# A nanobody against the helical face of HPr

The nanobody covered a surface of helices and adjoining loops on the phosphocarrier protein HPr from Halobacteria. All structures were computed rather than measured, and whether an edit strengthened binding, weakened it or left it alone was also decided computationally.

Target sequence: MERIVEVVPDAGLHARPASQLVQAANRFDSEITVGRAGGGDAVGANSMLAVTGLSIEHGESVRITADGDDAEAALDELEALLTTPVEDEEEDSE

Starting nanobody: QVQLVESGGGLVQPGRSLRLSCAASGYTGRILSAAWYRQAPGKQRELVASIFVSDYTKYADSVKGRFTISRDNGKNTVYLQMNSLKPEDTAVYYCNVNVNDYWGQGTQVTVSS

Folding the sequences together gives this model.
Amino acid sequence: MERIVEVVPDAGLHARPASQLVQAANRFDSEITVGRAGGGDAVGANSMLAVTGLSIEHGESVRITADGDDAEAALDELEALLTTPVEDEEEDSE
Amino acid sequence: QVQLVESGGGLVQPGRSLRLSCAASGYTGRILSAAWYRQAPGKQRELVASIFVSDYTKYADSVKGRFTISRDNGKNTVYLQMNSLKPEDTAVYYCNVNVNDYWGQGTQVTVSS
Repeated sequence: MERIVEVVPDAGLHARPASQLVQAANRFDSEITVGRAGGGDAVGANSMLAVTGLSIEHGESVRITADGDDAEAALDELEALLTTPVEDEEEDSE
Repeated sequence: QVQLVESGGGLVQPGRSLRLSCAASGYTGRILSAAWYRQAPGKQRELVASIFVSDYTKYADSVKGRFTISRDNGKNTVYLQMNSLKPEDTAVYYCNVNVNDYWGQGTQVTVSS
């Protein structure tokens, strides 16, 4: 099962967004991979080093694959993480 | 800054129920995902329950059918309903919000005859 998702967080798949993706993926039983939407290398979503090594930036699209009993829920969670901007939790200016 | 406060623990007899709460302050009303962990004396901390952004939930085998995780984003609060409590559920319970460093001090649950 797979899904194509555009990366919304400004940091791309680096730093906190990458850490959040890796930790969220580890909460599911499915085998999860992430790679560039156009093809090429896909890596296990359980490795911070592998995920950041993809060098995927804000605005690029990724292909997420999941295989297991909870695969659909895993794809839903990771899509939500990648498409929810963190800025909504920042200060309100008045 | 985000602060987490767990509450609702206590000493109860086996077979009874408790409802834990985890209040998150410093959020703008948005808890994306949350989880409850527990740590008994001399044991490793273990994942007990998770609730995800899609409202999908997962539970450890040892608590399935007895525990229910939920959240109320209007109150920035996560709950753990614990039914049919057993002595092996004795632990300090911690919540985690948004898969990050946001950890509270925990709330003690003791199930003893």

Numbering is sequential along each chain and follows no antibody scheme. Each step edited the incumbent, the best binder so far, and was compared with it.

## CDR3 and the helix around target Arg27

Step 1, Ser54Tyr+Val99Lys, replaced a serine lying against target Asp76 and a valine against target Gln23, Ala24 and Arg27. The calculation strongly disfavored it. No reliable complex emerged, leaving no contacts to explain the loss.

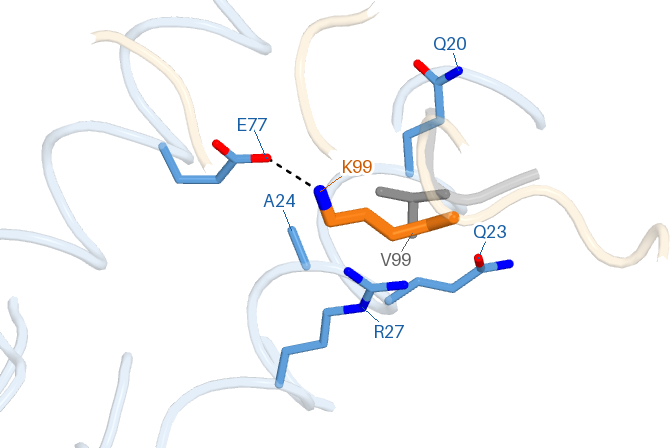
Val99Lys, with the old side chain in gray, the new one in orange, and target residues including Gln23, Ala24 and Arg27 in blue. Each close-up shows one of several predicted models, with close polar atoms joined by dashes; a bond that most other predictions lack is treated as absent in the text.

Step 2 changed the same valine alone, as Val99Tyr. Computed binding went up, and this became the incumbent. The tyrosine kept the valine's partners, reached target Gln20, Glu77 and Leu81, and formed hydrogen bonds with Glu77 and, through backbone, Gln23. Its long ring and polar tip probably suited the span between the two helices.

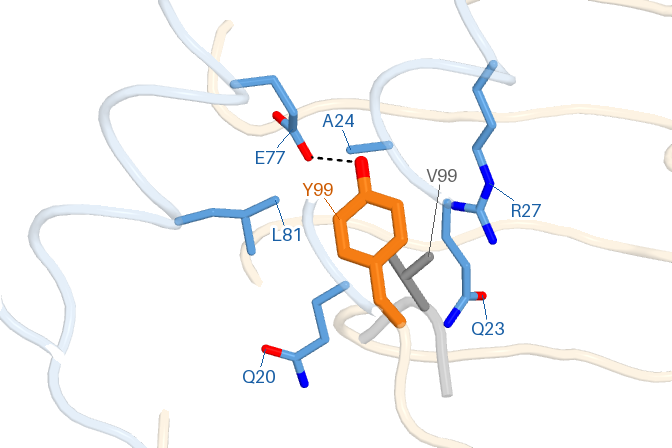
Val99Tyr among target Gln20, Gln23, Ala24, Arg27, Glu77 and Leu81.

Step 3, Tyr99Met+Tyr102Val, exchanged that tyrosine and another that had no lasting target contact. The pair was inferior by the score. Methionine stayed against target Gln20, Ala24 and Arg27 but missed Glu77 and Leu81, suggesting that reaching the second helix mattered.

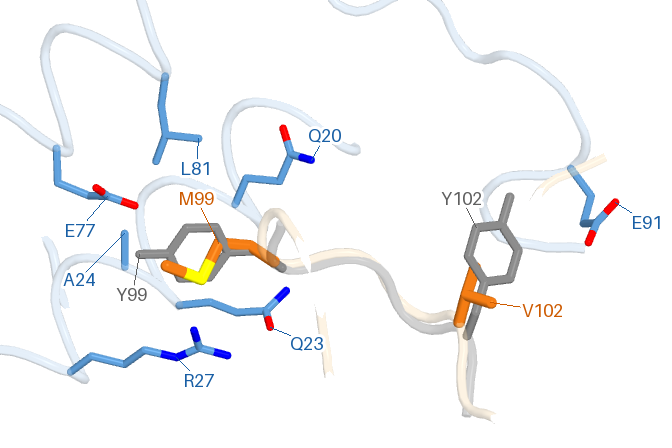
Tyr99Met+Tyr102Val with target residues including Arg27, Glu77 and Glu91.

In step 4, Tyr27Arg+Tyr99Thr replaced a CDR1 ring resting on target Glu87, along with the helix-spanning tyrosine. Computed binding fell. The arginine only grazed target Glu87 and Asp88, while threonine retained just Gln23 and Ala24. Losing either ring could have been responsible.

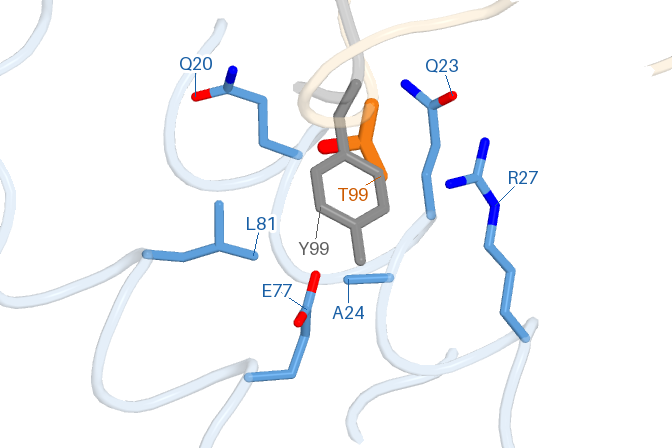
Tyr99Thr beside target Gln23, Ala24 and their neighbors.

Step 5, Ala34Leu+Tyr99Gly, enlarged an alanine that brushed target Arg27 and removed the side chain at binder position 99. The variant was disfavored. Leucine found no stable partner, and glycine hardly reached target Gln23 and Arg27. New CDR1 packing on target Ala80, Leu81 and Thr84 apparently did not compensate.

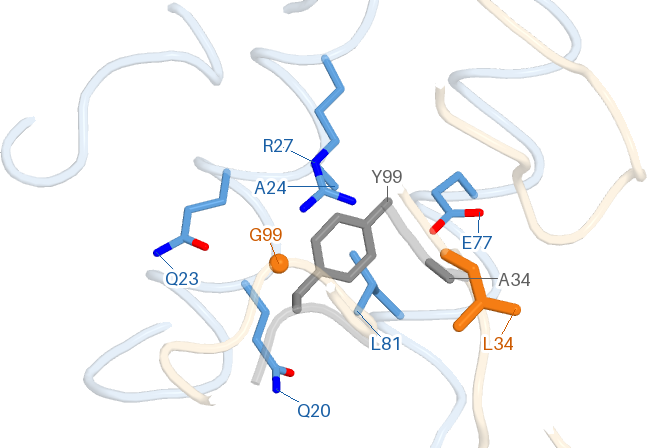
Ala34Leu+Tyr99Gly with target residues including Gln23, Arg27 and Leu81.

Step 6, Ser50Gln+Tyr99Lys, altered a serine in marginal contact with target Arg27, together with binder Tyr99. It was far inferior by the score, and the binder could not be placed reliably. Both variants with Lys99 behaved this way, perhaps through repulsion from target Arg27, although each carried a second edit.

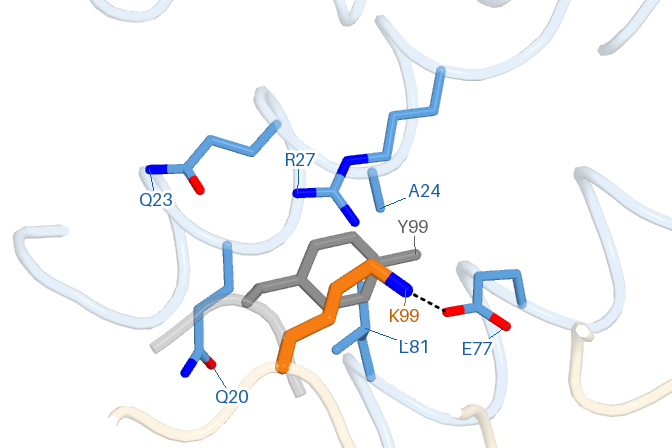
Tyr99Lys with target residues including Ala24, Arg27 and Glu77.

## CDR2 beside target Phe28, and the flanking loops

Step 7 was Ser33Lys+Tyr56Thr. The serine had hydrogen-bonded to target Glu77, and the tyrosine had covered target Phe28, Asp70 and Ala73. Computed binding went down. Lysine lay against Glu77 but brought positive charge near target Arg27, while threonine kept only Ala73. Repulsion and lost packing may both have contributed.

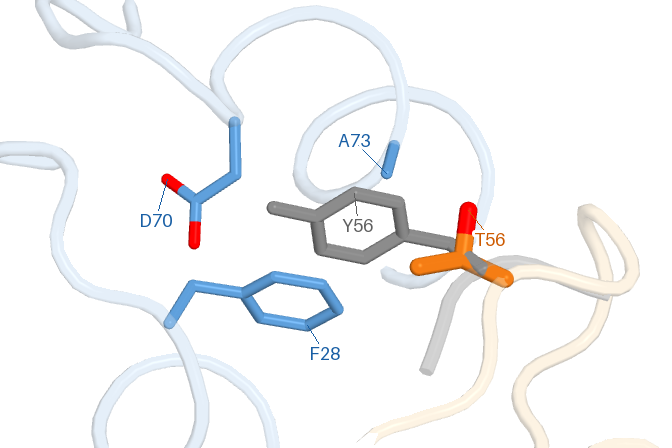
Tyr56Thr beside target Phe28, Asp70 and Ala73.

Step 8, Phe52Tyr, added a hydroxyl to a ring seated on target Arg27, Phe28 and Glu77. The score was essentially unchanged, so the incumbent stayed. Tyrosine kept the same partners, suggesting that the shared ring did the work.

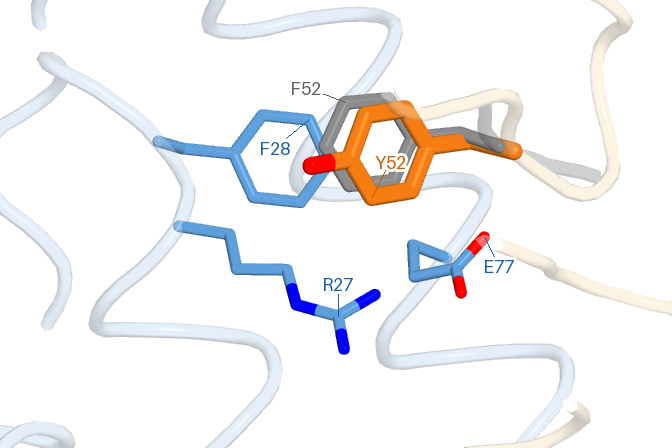
Phe52Tyr against target Arg27, Phe28 and Glu77.

In step 9, Asn100Ser+Tyr102Asp changed an asparagine that skimmed target Gln20 and Glu87 and a tyrosine without a steady partner. The calculation showed no real preference, and neither edit was kept. Neither new residue held a target contact, consistent with a peripheral location.

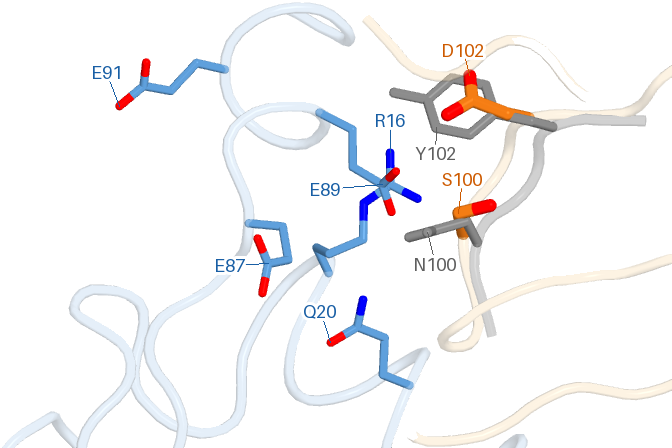
Asn100Ser+Tyr102Asp with target Arg16, Gln20, Glu87, Glu89 and Glu91.

Step 10, Phe52Tyr+Asp101Thr, combined the ring edit beside target Phe28 with removal of a salt bridge to target Arg16. Superior by the score, it became the incumbent. The ring's packing persisted, and threonine hydrogen-bonded to target Arg16 and Gln20. Binder Leu32 settled on target Ala80 and Leu81, and binder Ser33 switched its hydrogen bond from target Glu77 to Arg27. Since Phe52Tyr alone had been neutral, the gain probably came from Asp101Thr or from the combination.

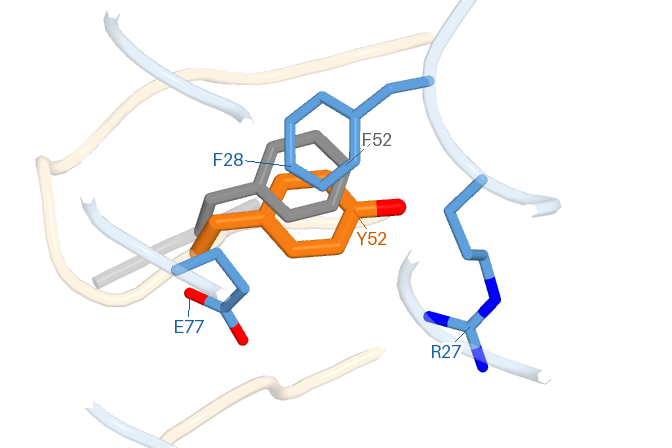
Phe52Tyr with target Arg27, Phe28 and Glu77.

## The rim near target Gln20 and the stretch from Asp70 to Thr84

Step 11, Arg30Asn+Asn98Asp, replaced an arginine lightly touching target Ala80 and Thr84 and an asparagine with a backbone hydrogen bond to target Gln20. The calculation disfavored it. Binder Asn30 had no regular partner, and both Asp98 and Thr101 of the binder lacked the earlier hydrogen bonds to target Gln20, which may have loosened this edge.

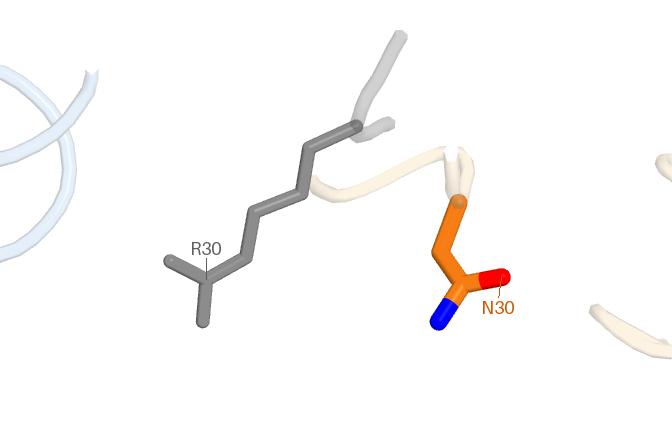
Arg30Asn, with the old binder overlaid on the new pose and no target residue near enough to draw.

Step 12, Ser54Arg+Thr101Ile, changed the serine against target Asp76 and the threonine bonded to target Arg16 and Gln20. Computed binding held about level, and the incumbent remained. Arginine scarcely met Asp76, and isoleucine made no sustained contact. Gains elsewhere, including binder Val53 against target Asp76, may have offset the losses.

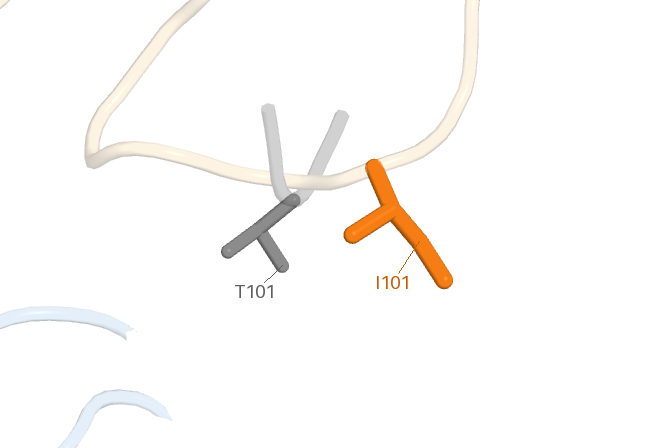
Thr101Ile, with the old binder superimposed on the new pose and no target residue within drawing range.

In step 13, Tyr56Ser alone removed the ring covering target Phe28, Asp70 and Ala73. Computed binding dropped sharply. Serine made only glancing contact with Phe28 and Ala73. As the threonine in step 7 had also suggested, this patch seemed to need a large side chain.

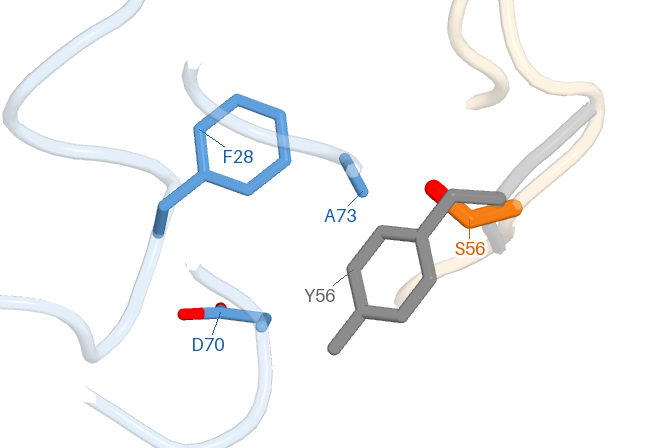
Tyr56Ser beside target Phe28, Asp70 and Ala73.

Step 14, Ser54Arg+Asp55Gly, changed the serine at target Asp76 and its neighbor, which had no persistent target contact. The result was far inferior by the score. Arginine nevertheless formed a salt bridge with Asp76. Binder Leu32 left target Ala80 and Leu81, but it had also done so in step 12, so the contacts did not explain the drop. Glycine may have made CDR2 too flexible.

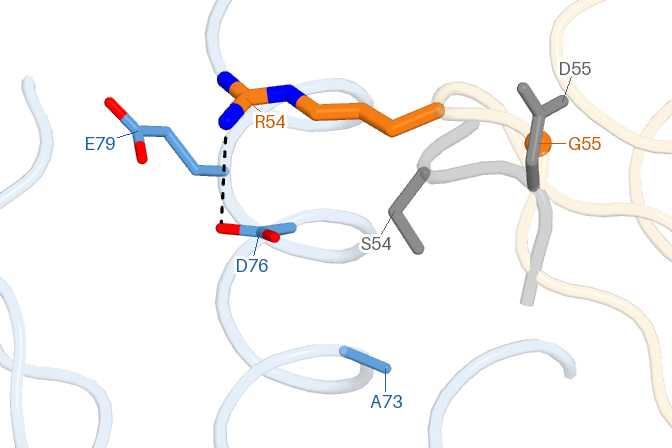
Ser54Arg+Asp55Gly near target Ala73, Asp76 and Glu79.

## Target Arg27 and the surrounding acidic residues

Step 15, Ser33Asp+Ser54Arg, put charges on two serines, the first hydrogen-bonded to target Arg27 and the second against target Asp76. The calculation favored the pair, and both were carried forward. Each formed a salt bridge with its existing partner, so charge complementarity was the likely reason. Neither edit was tested alone, though the earlier Ser54Arg variants showed that the arginine did not guarantee a gain.

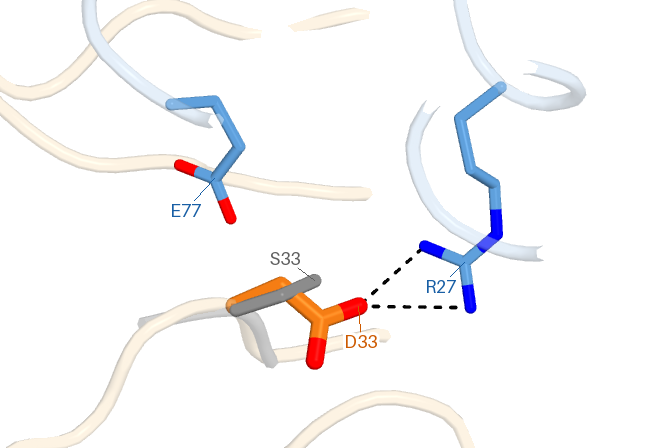
Ser33Asp with target Arg27 and Glu77.

Step 16, Tyr102His, replaced a ring that by now just reached target Glu87. Computed binding declined. Histidine held no target contact, binder Leu32 lost target Ala80 and Leu81, and binder Tyr52 lost a hydrogen bond to target Arg27. Binder Asp33 also sat near the like-charged target Glu77, so the cost may have been indirect.

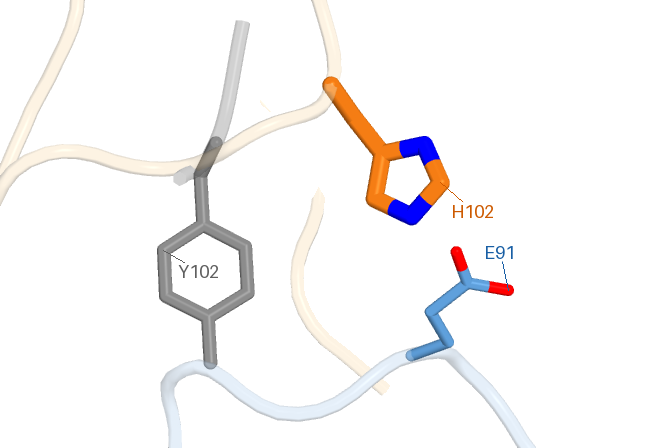
Tyr102His and target Glu91, with the old binder overlaid on the new pose.

Step 17 was Tyr56Val+Lys58Leu. The tyrosine had rested on target Phe28 and Ala73, while the lysine had touched Phe28 and formed salt bridges with target Asp29 and Asp70. The variant was heavily disfavored, and no dependable pose was found. Removing a ring and a complementary charge together plausibly undermined the modelled grip of CDR2.

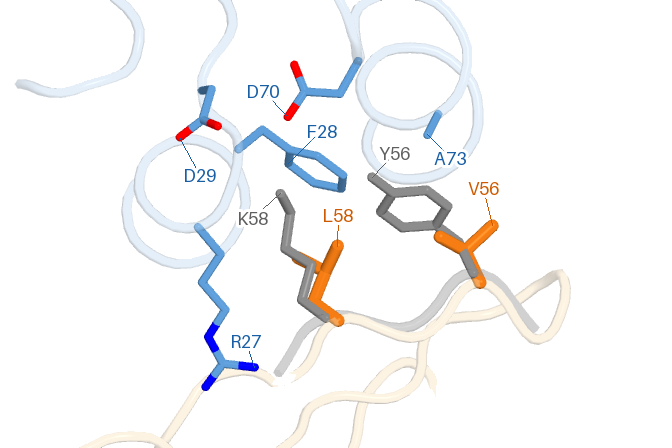
Tyr56Val+Lys58Leu with target Arg27, Phe28, Asp29, Asp70 and Ala73.

## The whole interface

The best design came from step 15 and carried Ser33Asp+Phe52Tyr+Ser54Arg+Val99Tyr+Asp101Thr. It was far superior to the start by the score, and its interface was predicted with moderate confidence.

Final nanobody: QVQLVESGGGLVQPGRSLRLSCAASGYTGRILDAAWYRQAPGKQRELVASIYVRDYTKYADSVKGRFTISRDNGKNTVYLQMNSLKPEDTAVYYCNVNYNTYWGQGTQVTVSS

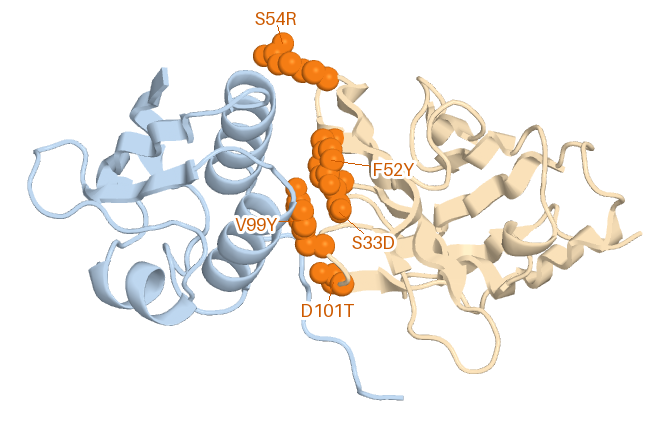
The final complex, with the target pale blue, the binder pale orange, and side chains that differ from the start as orange spheres.

The predictions favored an aromatic core on the binder: Tyr99 spanning the helices from target Gln23 to Glu77, Tyr56 over target Phe28 and Ala73, and a ring at position 52 against target Arg27. Around it they favored designs with matched charges, pairing binder Asp33 with target Arg27, binder Arg54 with target Asp76, and binder Lys58 with target Asp29 and Asp70. The best design also had a small polar residue at binder position 101, and nonpolar Leu32 and Val53 against target Ala80.

The calculation disfavored variants that gave up the ring at binder position 56 or 99, or placed lysine at 33 or 99 near target Arg27. Histidine at 102 was also disfavored, as were the paired edits that put glycine at 55 or removed the charge at 58.